The surface covered by the binder consisted of one target helix, a short strand and neighbouring loops, with aromatic side chains set among small and acidic ones. It belonged to a urease accessory protein UreE C-terminal domain-containing protein from Verrucomicrobiota.

Target sequence: MHLITTHFHDIPESKTRIPLKIDRRKLAKRRFRATADDGTDFGFDLPHPLKHGTPFHQTDEAVYLIDQAPEPVLRIEIADAEQAALYGWMIGNMHFKAAFESNAILAEDDPAVRQMLERSDIPFEEATAVFQPPSNAAAHHHH

Starting minibinder, 82 residues: GRELSDAELRREMRRVARRAARVVVRAAREVLGIDLEVDDYPIENVAYAFENVVEERGDFDPERSERALVARLRAFIREAAQ

Backbone model:
Amino acid sequence: MHLITTHFHDIPESKTRIPLKIDRRKLAKRRFRATADDGTDFGFDLPHPLKHGTPFHQTDEAVYLIDQAPEPVLRIEIADAEQAALYGWMIGNMHFKAAFESNAILAEDDPAVRQMLERSDIPFEEATAVFQPPSNAAAHHHH
Amino acid sequence: GRELSDAELRREMRRVARRAARVVVRAAREVLGIDLEVDDYPIENVAYAFENVVEERGDFDPERSERALVARLRAFIREAAQ
Repeated sequence: MHLITTHFHDIPESKTRIPLKIDRRKLAKRRFRATADDGTDFGFDLPHPLKHGTPFHQTDEAVYLIDQAPEPVLRIEIADAEQAALYGWMIGNMHFKAAFESNAILAEDDPAVRQMLERSDIPFEEATAVFQPPSNAAAHHHH
Repeated sequence: GRELSDAELRREMRRVARRAARVVVRAAREVLGIDLEVDDYPIENVAYAFENVVEERGDFDPERSERALVARLRAFIREAAQ
């Protein structure tokens, strides 16, 4: 088993890319074990979680990359920054994470979020995406 | 130049989100009689929304964006009041 305590940014074009498939919630942990698609076992002990697409290990022939699993999301089109801010406020007030794109918000596919959008007459569509909400230090809000 | 670094810009967006939150909490109490919880989740989502859209569509003006966001949130609250 390889122990991973660092990562790097360059993905060598000449090397075979080997994905390590992992869901978002497991990837969010600082310490975990996972197996890449070729059966290679890794242990991770990182100061910060790795993001989708990050290279973390390489050999002479291969480079290993985080391949975060897509998950169900609700996709909400937005017209401008202030509308995105309003929708982000509404989702956050329910204690849900959102990911922000220039033309859309992705939210967790949860019945509470669906109900809020329906009650507010906000159009949304179901989608599957690699969901990467911004990390939030305030998640340690304990009061 | 006049441009804020990415870190400085993010701090300004968070400041706008926090100021708008205080106004909205007061309005929700006054209009709906409810106490909204304002924790970091709504503030972070607002800041990230500005960051992602502003980088694609134009300059961030803290005072204008605060007024516009507050107006949208107050209208939303007023609509919920029936």

Every structure and binding verdict here came from computation, not measurement. Each step changed the parent, meaning the best binder so far.

Step 1 made Pro42Ala in binder helix 2, where the proline lay against the target's Trp89, Gly92 and Asn93. Pro42Ala — predicted call: worse. No reliable binding pose emerged. The rigid ring may have fitted the shallow surface at Gly92 better than a methyl group could.

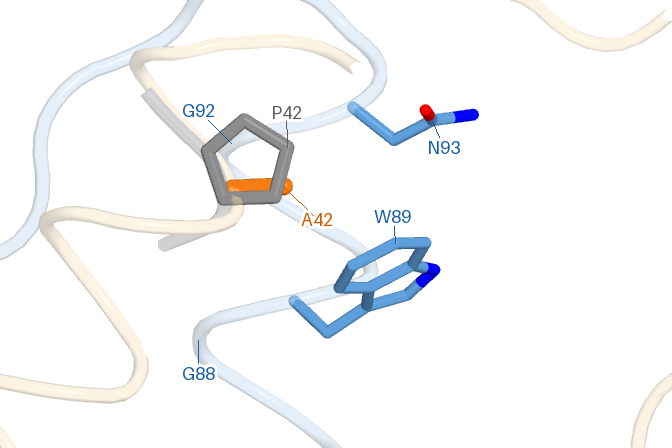
Pro42Ala, with the old side chain gray, the new one orange, and target residues including Trp89, Gly92 and Asn93 blue. Throughout, dashed lines are the polar contacts of just the one model drawn; the text follows the consensus of the predictions, so the two can differ.

Step 2 made Ala49Ser/Phe50Arg in helix 2. The alanine had touched target Ala84, Ala85 and Phe100, and the phenylalanine target Ala81, Glu82 and Ala85. What the pair did to predicted binding was weaken it. The binder's placement became uncertain. Polar groups probably suited this largely nonpolar patch poorly, though either change could have been responsible.

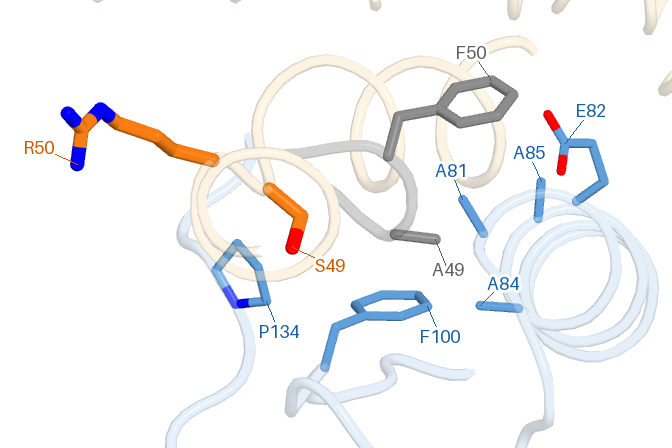
Ala49Ser/Phe50Arg laid onto the parent's pose, near target Ala81, Ala85 and Phe100.

Step 3, Asn45Ser, shortened a helix 2 residue that touched target Gly88 and Phe100 and hydrogen-bonded to the glycine's backbone. Note on Asn45Ser: modelled binding went down. The complex was poorly defined, perhaps because serine could not reach that backbone.

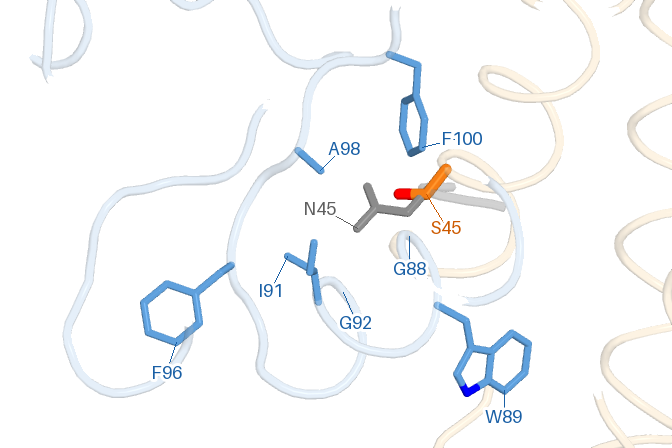
Asn45Ser beside target Gly88, Gly92 and Phe100.

Step 4 made Leu36Met/Leu73Gln. The binder's loop residue Leu36 had only grazed target Asn93, while Leu73, in helix 3, rested on target Leu86 and Trp89. According to the prediction, this variant bound worse than the parent. It had no dependable pose. Burying an amide against hydrophobic residues was a plausible cost, but the methionine was not tested separately.

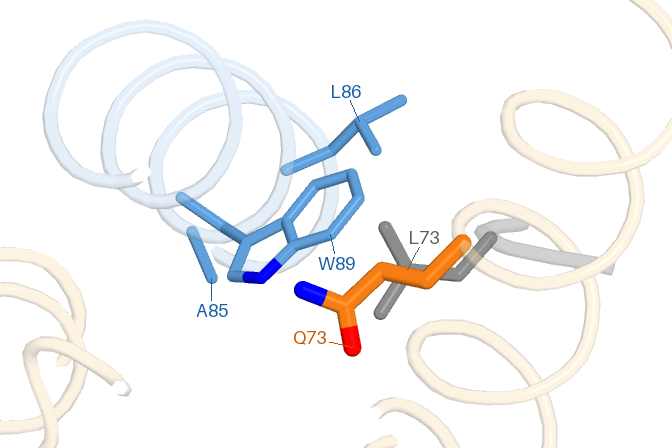
Leu73Gln beside target Ala85, Leu86 and Trp89.

Step 5 made Ala68Met/Leu73Val in helix 3, replacing an alanine against target Glu82 and the same leucine against Leu86 and Trp89. My read of the prediction: probably a loss in affinity. No clear arrangement was found. Methionine may have crowded its site, or valine fallen short of the tryptophan.

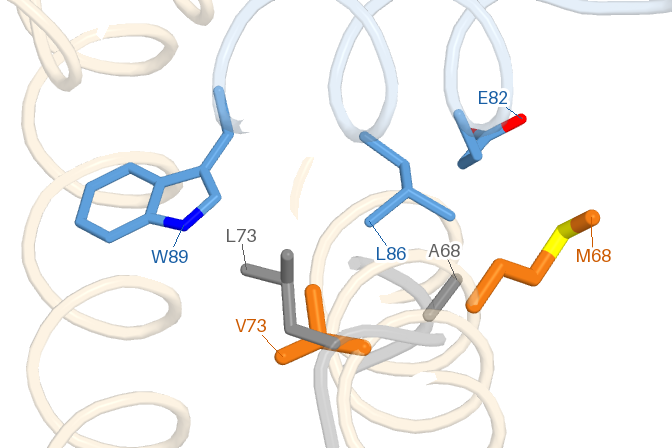
Ala68Met/Leu73Val beside target Glu82, Leu86 and Trp89.

Step 6, Pro42Thr/Glu56Asn, changed the proline over target Trp89, Gly92 and Asn93, along with a helix 2 glutamate touching target Ser102. The computed call: worse. The model could not place the binder reliably. Given step 1, the lost proline ring was the likelier cause.

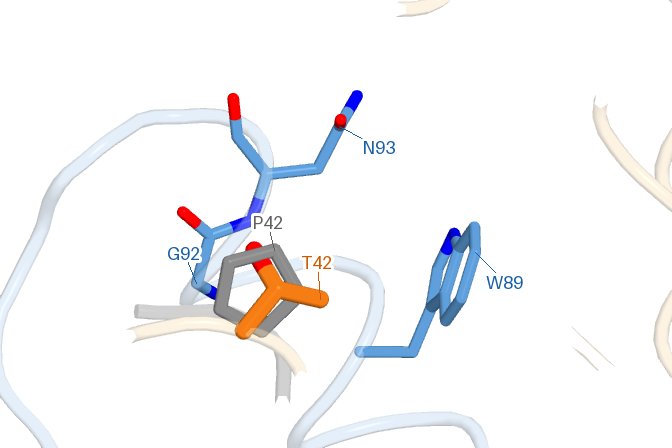
Pro42Thr beside target Trp89, Gly92 and Asn93.

Step 7 made Leu69Gln in helix 3, where leucine covered target Ala85. Its predicted effect was to weaken binding. The pose was left in doubt, possibly because an alanine methyl offers no hydrogen bonds to replace those glutamine makes with water.

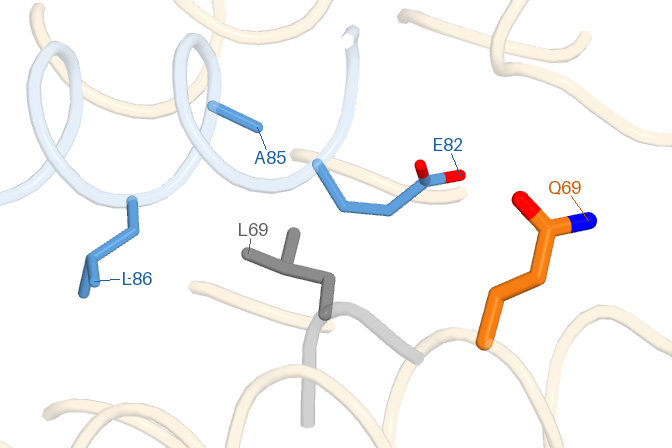
Leu69Gln laid onto the parent's pose, near target Glu82, Ala85 and Leu86.

Step 8 made Tyr48His/Phe50Tyr in helix 2, still on the starting design. Tyr48 had touched target Phe100 and Pro134 and hydrogen-bonded to the Ser135 backbone; Phe50 lay over target Ala81, Glu82 and Ala85. Note on this pair: predicted binding went up, and the variant became the parent. Both new rings kept their packing partners, the Ser135 bond disappeared, and binder Tyr41 gained contact with target Phe96. Staying aromatic probably preserved the fit, but neither change could be credited alone.

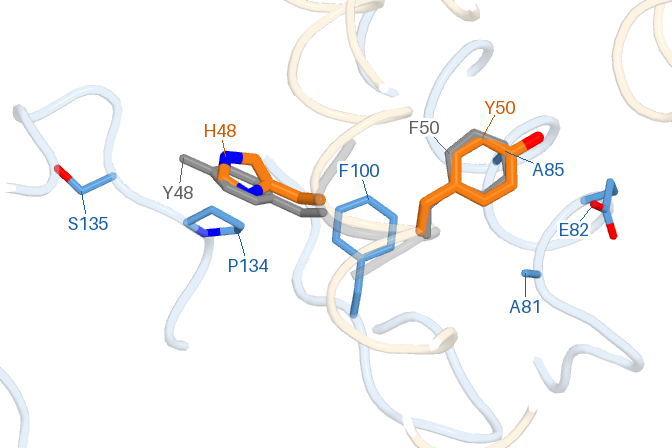
Tyr48His/Phe50Tyr beside target Glu82, Ala85, Phe100, Pro134 and Ser135.

Step 9 made Val24Tyr/Asn45Trp. The valine, in helix 1, had leaned on target Trp89, and the asparagine had met target Gly88 and Phe100. According to the prediction, the variant bound far worse than the parent. No trustworthy complex resulted. Either large ring may have lacked room, and tryptophan, like serine earlier, gave up the backbone-binding amide.

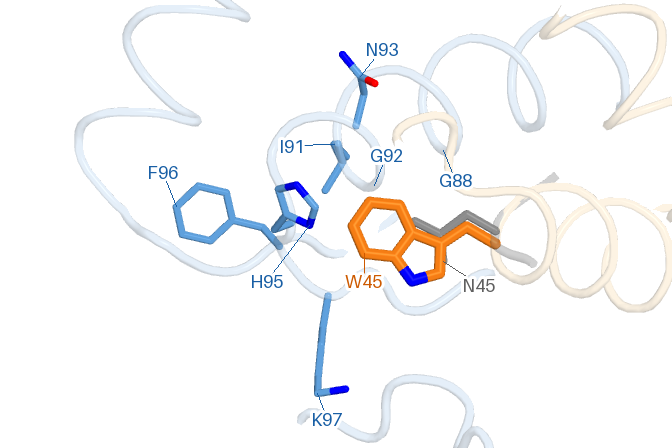
Asn45Trp laid onto the parent's pose, near target Gly88, Gly92 and Phe96.

Step 10, Ala68Gly, removed the helix 3 methyl group that touched target Glu82. My read of the model: probably a large loss in affinity. The binder had no settled position. Glycine may have cost both packing and helix stability, since its flexible backbone favors disorder.

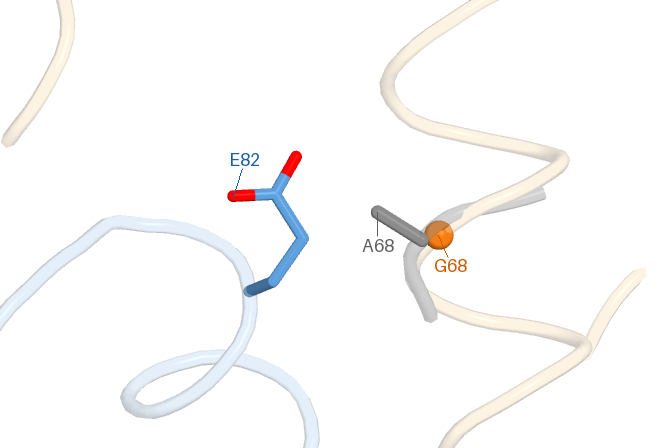
Ala68Gly beside target Glu82.

Step 11, Phe76Tyr, added a hydroxyl to a helix 3 ring that lay against target Leu86 and Met90. Phe76Tyr — predicted call: better, so it was carried forward. Tyrosine kept only the Met90 contact. Binder Asn45 exchanged target Phe100 for Lys97 and bonded to the Ala98 backbone, binder Asn52 bonded to the target's Glu101 backbone, and binder Arg72 left target Gln83. The benefit may therefore have come indirectly, from a small shift in the binder's seating.

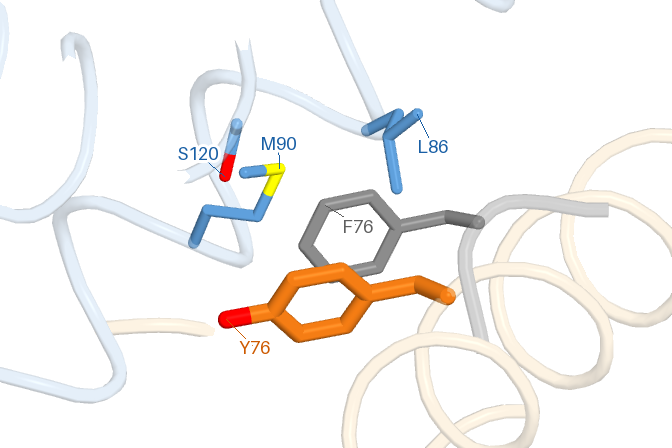
Phe76Tyr beside target Leu86, Met90 and Ser120.

Step 12 tried Ala68Gly on this new parent, whose alanine still met target Glu82. What it did to computed binding was weaken it greatly. Glycine scarcely reached Glu82. Although binder Ser65 gained a hydrogen bond to that glutamate, Asn45 and Asn52 lost their respective links to target Lys97 and Glu101. The methyl seemed to help seat distant parts of the interface.

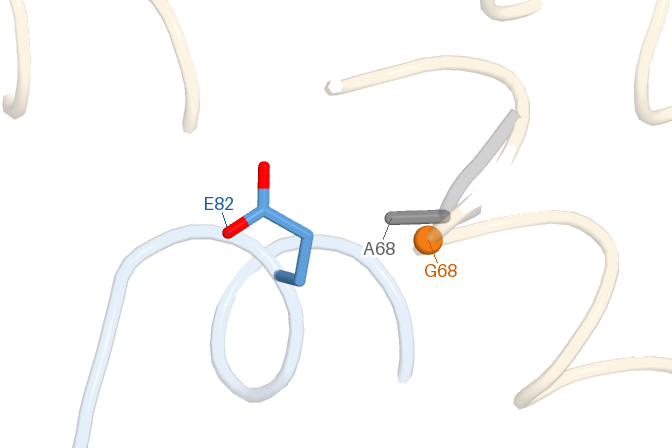
Ala68Gly next to target Glu82.

Step 13 made Glu56Asn alone; in this parent the glutamate both touched and hydrogen-bonded to target Ser102. Note on Glu56Asn: expected binding went up, and the change was kept. Asparagine stayed against Ser102 without the hydrogen bond, so the contacts did not explain the gain. The result did support suspecting Pro42Thr in step 6.

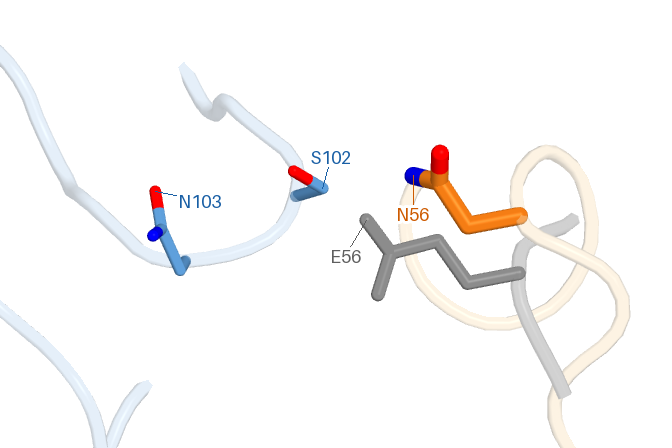
Glu56Asn beside target Ser102 and Asn103.

Step 14 made Val31Arg/Val46Ala. Val31, in helix 1, had no consistent target partner, whereas Val46, in helix 2, sat against target Ala85 and Trp89. The prediction had this variant binding far worse than the parent. Its pose was unresolved. Alanine probably left a hydrophobic gap, though the arginine could also have contributed.

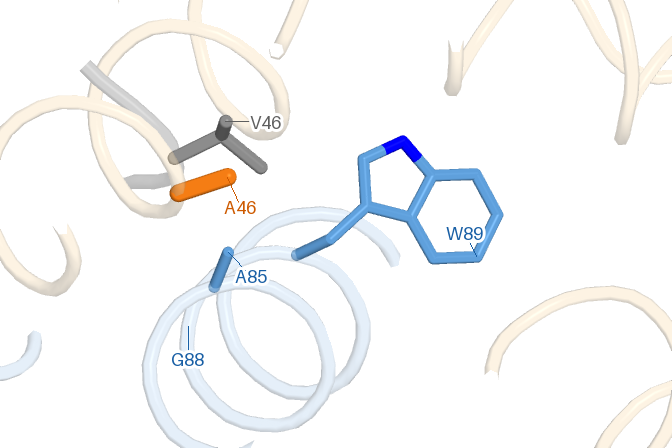
Val46Ala beside target Ala85, Gly88 and Trp89.

Step 15 made Arg72Ala in helix 3, where arginine formed a salt bridge with target Asp80 and lay along Glu82 and Leu86. My read of the computation: probably a steep drop in affinity. Alanine merely brushed Leu86, and binder Ala49 lost contact with target Ala85. Both the charge and the reach of arginine likely mattered.

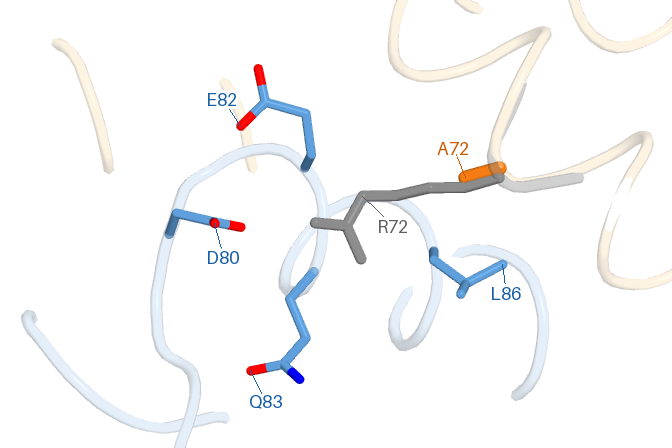
Arg72Ala beside target Asp80, Glu82 and Leu86.

Step 16, Glu3Arg, reversed a charge in the binder's N-terminal loop, at a position without lasting target contact. Glu3Arg — predicted call: far worse. Arginine found no steady partner either. Binder Tyr41 lost target Phe96 and Lys97, and binder Asn45 traded Lys97 for Phe100. Meanwhile, Tyr50 gained contact with target Ala81, and Ser65 bonded to target Glu82. These remote shifts gave no clear reason for so large a loss.

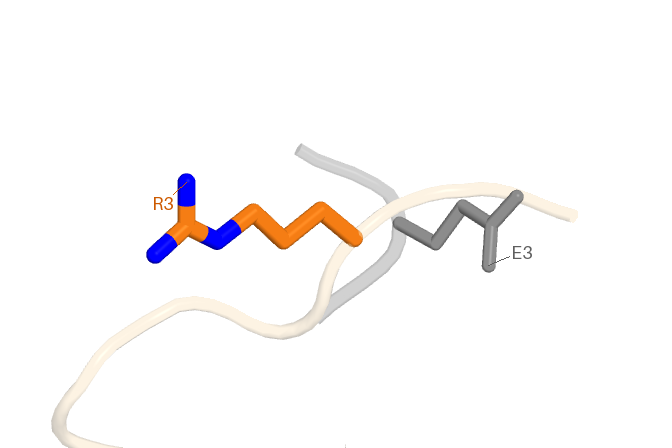
Glu3Arg with the parent laid onto the variant's pose and no target residue near enough to draw.

The best design overall came from step 13 and carried Tyr48His/Phe50Tyr/Glu56Asn/Phe76Tyr. It was predicted to bind far better than the start, with a confidently modelled interface.

Final sequence: GRELSDAELRREMRRVARRAARVVVRAAREVLGIDLEVDDYPIENVAHAYENVVENRGDFDPERSERALVARLRAYIREAAQ

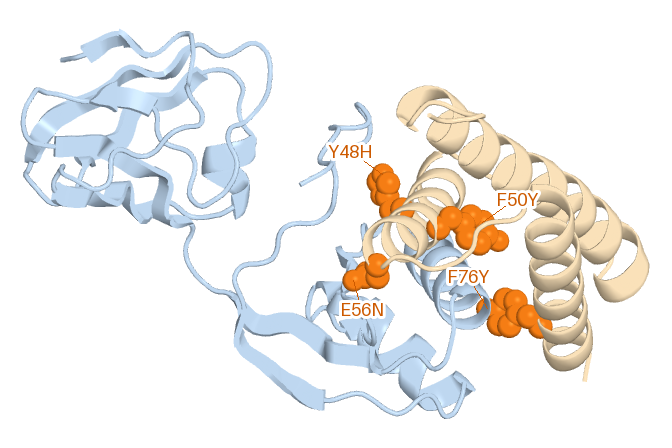
The final complex, with the target pale blue, the binder pale orange and side chains that differ from the start as orange spheres.

Taken together, the predictions favored a binder that covered the target's Ala85 and Trp89 with nonpolar side chains. Single changes supported binder Pro42 and Leu69, while the evidence for Val24, Val46, Ala49 and Leu73 came from contacts and paired changes. Around that core, the predictions favored the amide of Asn45 for bonding to target backbone, the methyl of Ala68 against target Glu82, and the long, positive Arg72 opposite target Asp80. They also preferred Tyr76 by target Met90, neutral Asn56 by target Ser102, and the polar aromatics His48 and Tyr50 as a pair.

They disfavored polar or shortened side chains in the core, serine or added bulk at binder position 45, glycine at 68 and removal of the salt bridge. Arginine at position 3 was also disfavored, although it lay outside the interface.